# Nanobody substitutions at the loop and helices of a Chitinophaga DinB protein

An asparagine, able both to donate and to accept hydrogen bonds, sits in a loop beside a helical face of the target, a DinB superfamily protein from Chitinophaga. The designs here were nanobodies directed at that site. All complexes were modeled, so structures and binding outcomes alike are predictions rather than measurements.

Target sequence: MSAAIKIIRRSREQLVELIDRTSVNQLNKIPQGFRNNIIWNIGHLLVALEGITYRRAGLPLNVDPVLVTRYGKGSIPAGDTDENEIAEIKSLLVSSIDCIEVCYMREGFANYTPWTTSQGFELPDIDAALAFGAYHEGLHSNCIDTLLKFIQ

Starting nanobody: QVQLQESGGGLVQAGGSLRLSCAASGNTFGAYREGWYRQAPGKEREFVAGILYFGITFYADSVKGRFTISRDNAKNTVYLQMNSLKPEDTAVYYCAVIVEISPSRGETKRYWGQGTQVTVSS

Numbering runs sequentially along each chain, with no antibody numbering scheme. The asparagine is the target's N62, in the loop from G58 to D64, and the helical face runs from N84 to R106. The nanobody's CDR1 and CDR3 faced the loop, CDR2 spanned loop and helix, and the framework reached N84 and K90 on the target. Each variant was made from, and compared with, the best design up to that point, called the working design.

## L52->T, F54->Q and I56->T

These CDR2 substitutions were computed to be unfavorable together. The binder's L52 had rested against target N62, L92, S95 and C99, its F54 against V102, C103 and R106, and its I56 against D98 and C99. In the variant the pose changed: T52 and Q54 only grazed the target loop, while T56 hydrogen-bonded to N62. Making all three polar probably removed the greasy surface that held CDR2 on the helix.

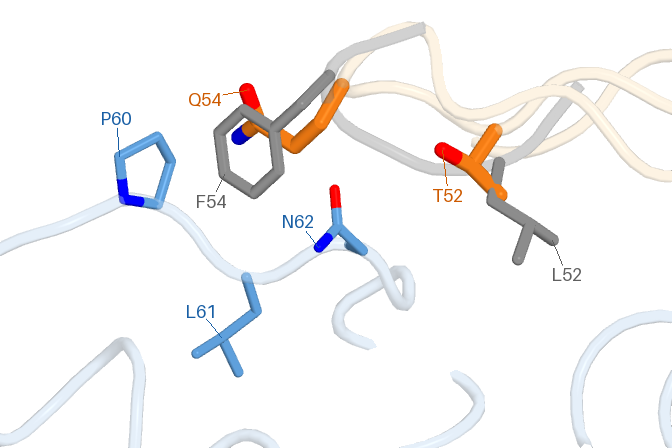
F54->Q and L52->T near target P60, L61 and N62, with the old binder laid onto the new pose, old side chains in gray, new ones in orange and target residues in blue. The close-ups each come from a single predicted structure, whose polar contacts are dashed; the text follows the consensus of the predictions, so the two can differ.

## Y32->F, L52->D and F58->M

The computed effect was strongly unfavorable, and no reliable pose emerged. Previously, Y32 in CDR1 had leaned on target P60, and F58 in CDR2 on target S91 and L92. Burying an aspartate's charge where L52 had met L92 and C99 is a plausible cause, though the substitutions cannot be separated.

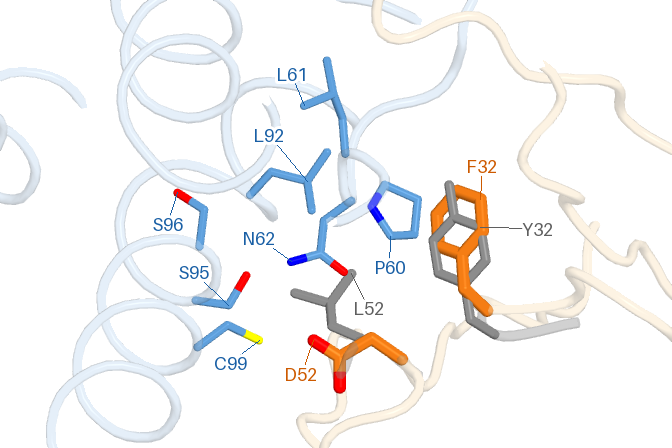
L52->D and Y32->F laid onto the earlier pose, near target P60, N62, L92, S95 and C99.

## F54->P

Alone, this CDR2 substitution was computed to be very unfavorable. The phenylalanine had covered target V102, C103 and R106, whereas the proline variant could not be placed with confidence. Proline has little reach and restricts the backbone, so it may have distorted the CDR2 turn as well as uncovering that patch.

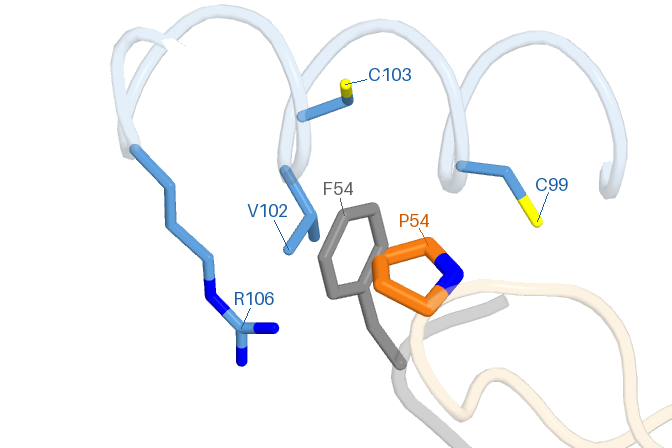
F54->P beside target C99, V102, C103 and R106.

## R33->F

A phenylalanine at this CDR1 position was computed to be highly unfavorable. R33 had donated a hydrogen bond to the target's N62 backbone and formed a salt bridge with E88. The ring can do neither, and the model found no dependable pose. At this stage the interface seemed to need those bonds, or to lack room for the ring.

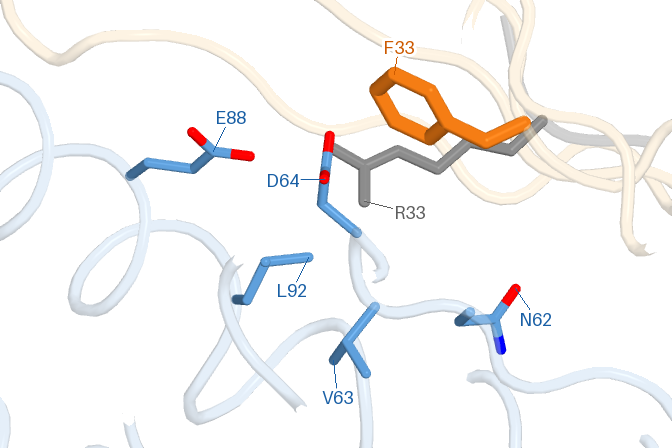
R33->F laid onto the earlier pose, near target N62, D64, E88 and L92.

## Y32->E

This CDR1 substitution was computed to be unfavorable. The tyrosine had lain against target P60, and with glutamate the pose became uncertain. A negative charge is probably a poor neighbor for a proline ring and the backbone carbonyls around it.

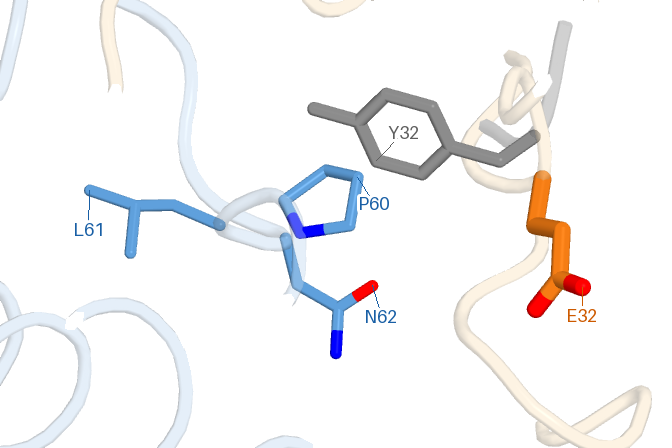
Y32->E beside target P60, L61 and N62.

## L52->Y and R105->S

The pair was computed to be about neutral and was not kept. Y52 in CDR2 retained the leucine's contacts with target N62, S95 and C99, gave up L92, and hydrogen-bonded to S95 and the S96 backbone. The binder's F47 and F58 gained contacts with the helix, but its Y53 lost hydrogen bonds to the target loop, so gains and losses may have canceled. In CDR3, R105 had only brushed target R55, and serine made no lasting contact.

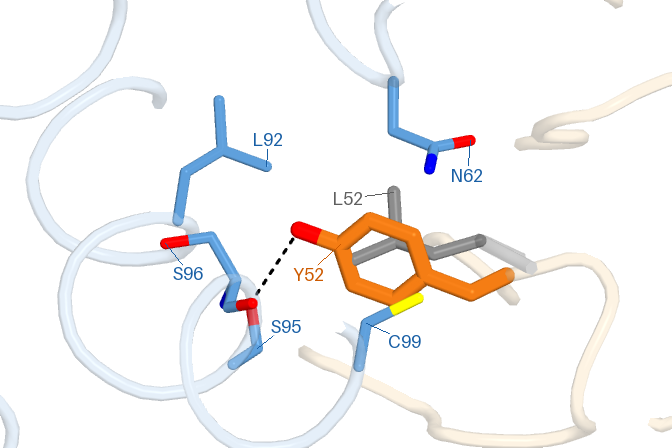
L52->Y among target N62, L92, S95, S96 and C99.

## R33->S

Serine here was computed to be strongly unfavorable. The arginine's links to target N62 and E88 gave way to an unsettled pose. Since a small side chain fared as poorly as a large one, crowding alone seems an unlikely explanation, and the starting interface probably depended on those contacts.

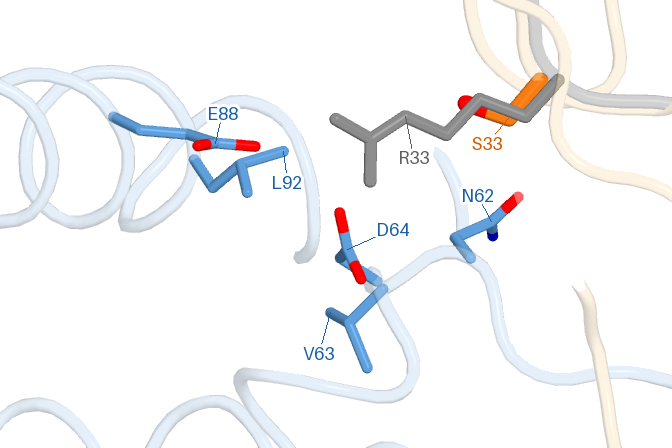
R33->S near target N62, D64, E88 and L92.

## A31->I, L52->Y and G106->T

This combination was computed to be favorable and became the working design. Y52 again hydrogen-bonded to target S95 and the S96 backbone. In CDR3, T106 hydrogen-bonded to target R55 where glycine had made no steady contact, while CDR1 position 31 had no stable partner before or after. Framework residues Y37 and F47 settled against target E88 and S91, although the binder's Y53 lost its bond to the P60 backbone.

Since Y52 had also appeared in a neutral variant, the new CDR3 contact is a tempting explanation, but it was not tested alone.

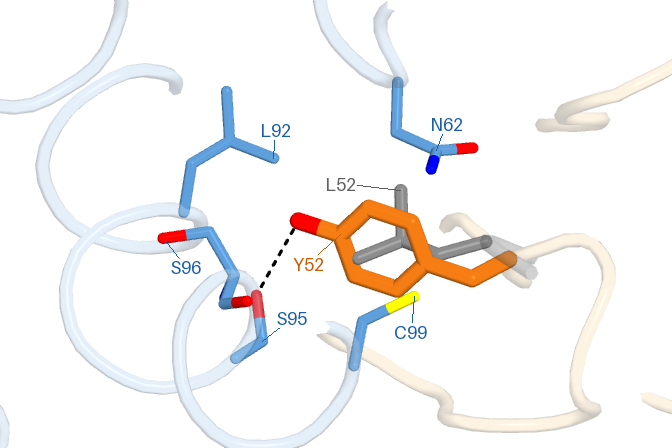
L52->Y beside target N62, L92, S95, S96 and C99.

## Y52->H, I56->V and K109->R

The computed outcome was essentially unchanged, so the working design stayed. H52 kept the hydrogen bond to target S95 and the contact with C99, but not those with N62 or the S96 backbone. V56 stayed on target D98 and C99, trading V102 for S95, and CDR3 position 109 merely skimmed target P65 either way. A ring that can hydrogen-bond, next to a branched hydrophobic residue, apparently preserved what mattered.

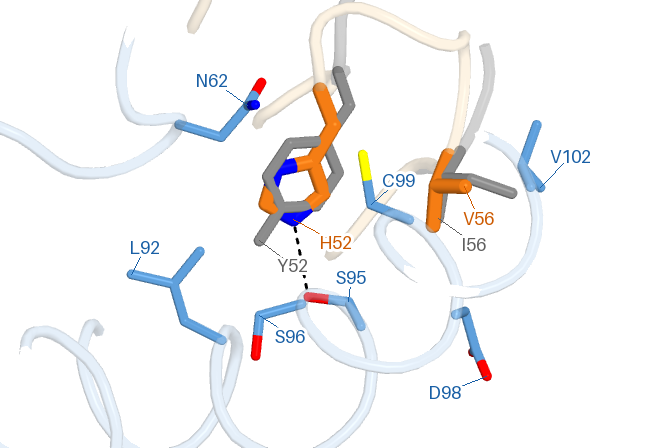
Y52->H and I56->V near target N62, S95, D98, C99 and V102.

## Y32->N and I98->L

These two were computed to be favorable, and both were carried forward. N32 kept the tyrosine's contact with target P60 and added a hydrogen bond to the L61 backbone. In CDR3, L98 lay along target N62, V63 and D64, where isoleucine had reached only D64. A short, neutral amide suits an exposed loop backbone, and leucine's branching farther out may fit the loop better. Either could account for the gain.

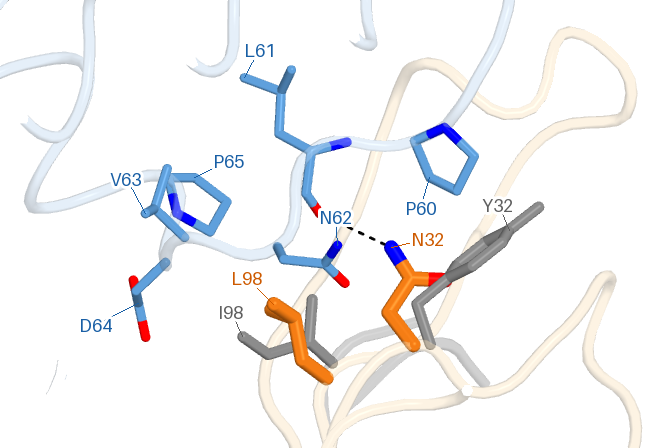
Y32->N and I98->L along the target stretch from P60 to P65.

## S102->A and S104->G

Computed to be favorable, this CDR3 pair joined the working design. Binder position 102 had no steady contact before or after, and position 104 still only grazed target G58, so their own contacts do not explain the result. Nearby, the binder's T106 came to rest against target R55, G58 and L59, although L98 left N62 and R110 stopped packing against D64. Glycine's backbone freedom may have helped CDR3 settle.

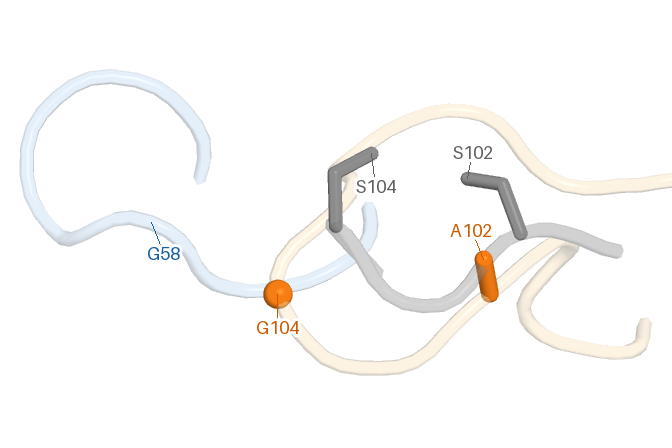
S104->G and S102->A, shown with target G58.

## F54->I and R110->M

This pair was computed to make little difference and was set aside. I54 covered target C99 and V102 but fell short of C103 and R106, which phenylalanine had also reached. In CDR3, R110's salt bridge with target D64 became a nonpolar contact from methionine. This suggests that a smaller hydrophobic residue can serve at 54 and that the salt bridge was dispensable here, unless the two effects offset each other.

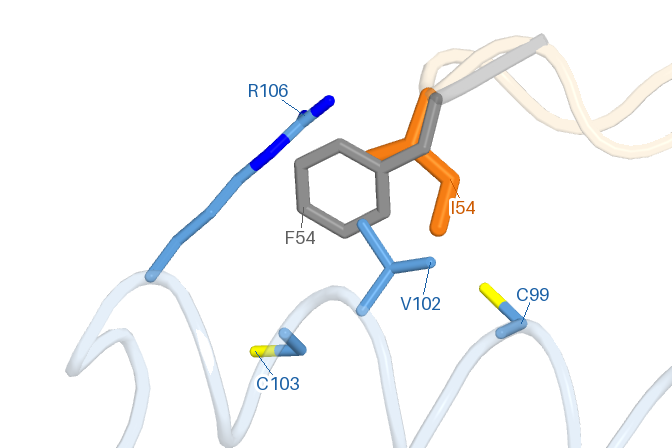
F54->I beside target C99, V102, C103 and R106.

## Y52->Q and T106->Q

The two glutamines were computed to be very unfavorable. Q52 touched only target C99, losing the tyrosine's hydrogen bonds and its contacts with N62 and S95. The binder's Q106 stayed on target R55 and G58 but lost L59, along with a backbone-to-backbone hydrogen bond that T106 had made with L61. Flexible polar chains probably filled these places less well than a ring and a compact threonine, though the blame cannot be divided.

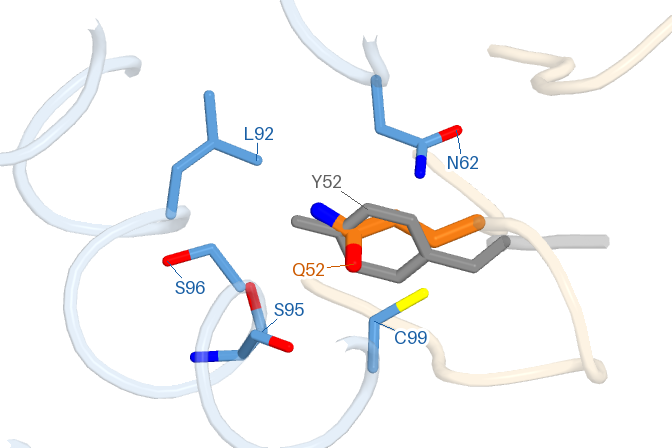
Y52->Q among target N62, L92, S95, S96 and C99.

## Y53->R

This single CDR2 substitution was computed to be favorable and was kept. By then Y53 had no steady target contact, and arginine made none either. The one gain was a hydrogen bond from the binder's N32 to the target's P60 backbone. The benefit was presumably indirect, perhaps from letting CDR1 sit closer to the loop.

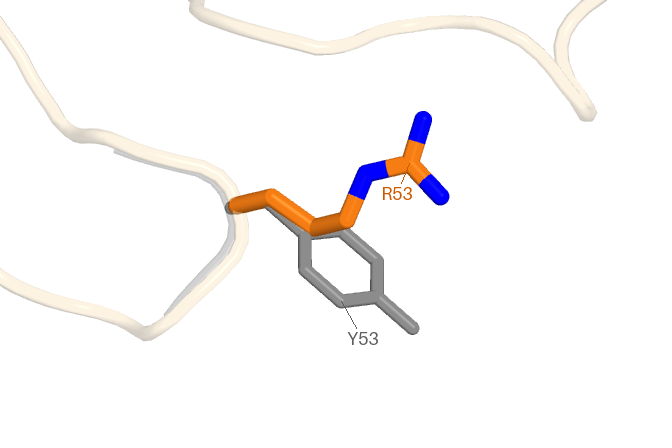
Y53->R, with no target residue close enough to be drawn.

## R33->V

Valine was computed to be roughly neutral, and the working design retained arginine. V33 rested against target N62, with neither the backbone hydrogen bond nor the E88 salt bridge. Phenylalanine and serine had been tried in the starting design, so the contacts added since may have made R33 less necessary. Valine may also simply fit better than either.

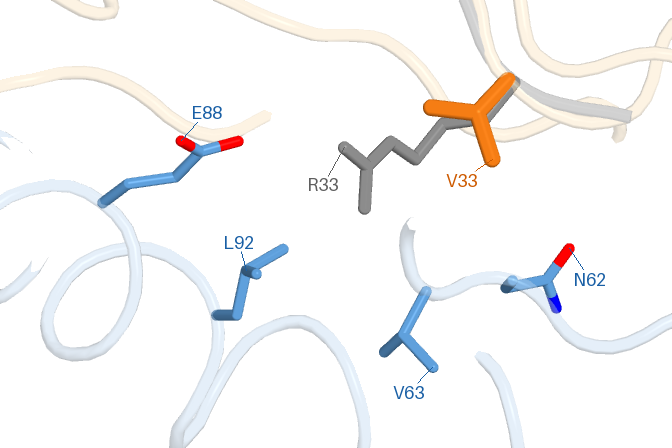
R33->V near target N62, V63, E88 and L92.

## T106->R, T108->I and R110->E

Together these CDR3 substitutions were computed to be highly unfavorable. The binder's R106 hydrogen-bonded to the target's R55 backbone but put two positive charges side by side, and threonine's contacts with L59 and L61 disappeared. E110 replaced salt bridges to target D64 and E88 with a negative charge beside D64. I108 leaned on target P65, which threonine had only brushed, and the binder's N32 lost its bonds to P60 and N62. Charge repulsion at both places is the likeliest explanation.

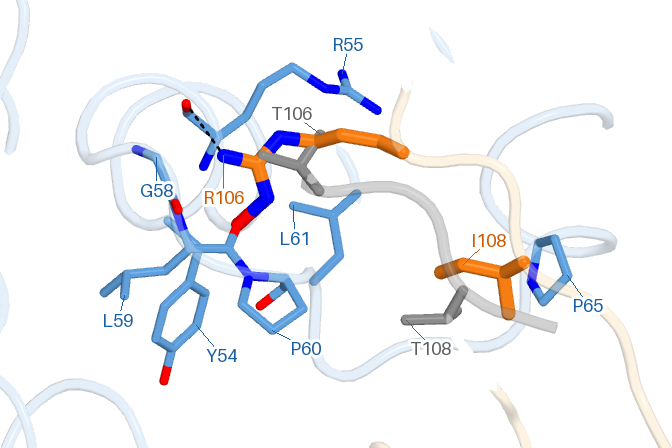
T106->R and T108->I near target R55, G58, L59, L61 and P65.

## F54->P and I56->V

This CDR2 pair was computed to be strongly unfavorable. F54 had covered target V102, C103 and R106, and I56 had touched D98 and V102, but the variant had no trustworthy pose. Proline is the probable cause, since it had done the same alone, whereas V56 had appeared in a neutral variant.

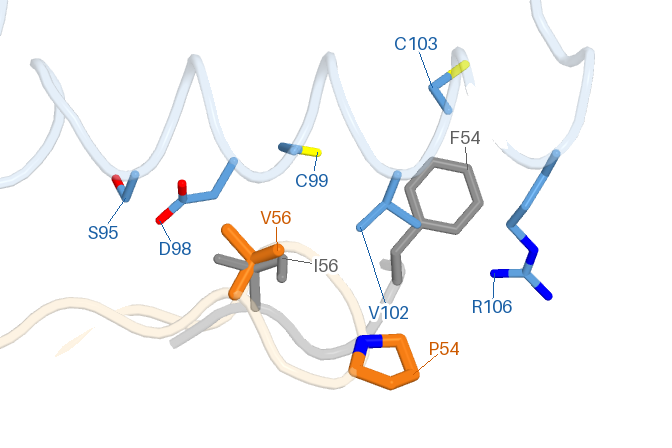
F54->P and I56->V laid onto the earlier pose, near target D98, C99, V102, C103 and R106.

## N32->E and R105->Q

The computed effect of this pair was unfavorable. E32 still touched target P60 but lost asparagine's hydrogen bonds to N62 and to the P60 and L61 backbone. Binder position 105 only skimmed P60 either way. A charged glutamate side chain cannot donate to backbone carbonyls, which points to position 32 and agrees with the earlier glutamate there.

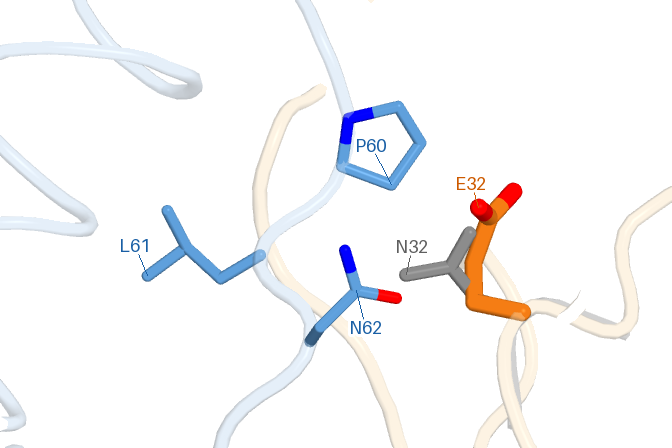
N32->E beside target P60, L61 and N62.

## The resulting design and what the target wants

The best design was the one completed by Y53->R, which also carried A31->I, Y32->N, L52->Y, I98->L, S102->A, S104->G and G106->T. It was computed to be far more favorable than the start, with a confidently modeled interface.

Final nanobody: QVQLQESGGGLVQAGGSLRLSCAASGNTFGINREGWYRQAPGKEREFVAGIYRFGITFYADSVKGRFTISRDNAKNTVYLQMNSLKPEDTAVYYCAVLVEIAPGRTETKRYWGQGTQVTVSS

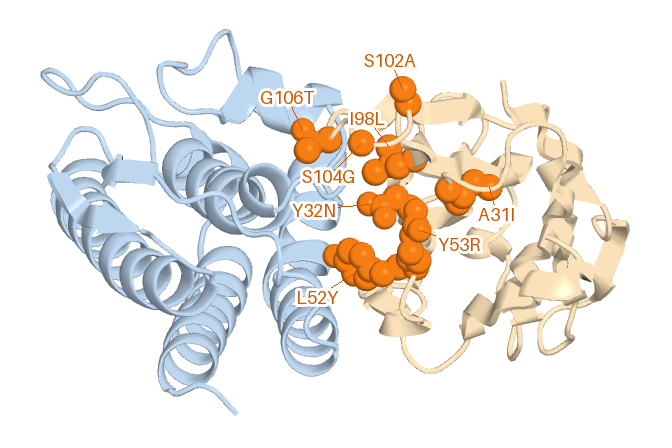
The whole final complex, with the target in pale blue, the binder in pale orange and side chains that differ from the start as orange spheres.

On the target helix, the predictions favor aromatic and hydrophobic side chains from CDR2. Binder position 52 suited a ring that hydrogen-bonds to S95 while covering C99, either tyrosine or histidine, though leucine also served. Position 54 accepted phenylalanine or isoleucine against V102, and position 56 isoleucine or valine beside D98. The binder's F58, F47 and Y37 continued that surface over L92, S91 and E88.

Along the target loop, they favor compact residues that meet the backbone: asparagine at binder position 32 for P60 to N62, threonine at 106 for R55 to L61, and leucine at 98 for V63 and D64. Arginines at binder positions 33 and 110 complemented the acidic E88 and D64, although neutral replacements were tolerated in later designs. Arginine at 53 was favored without any steady target contact.

The predictions argue against proline at binder position 54, glutamate at 32, and phenylalanine or serine at 33. With less certainty, because these came in combinations, they also disfavor aspartate or glutamine at 52, making CDR2's hydrophobic face polar, and placing like charges beside the target's R55 or D64.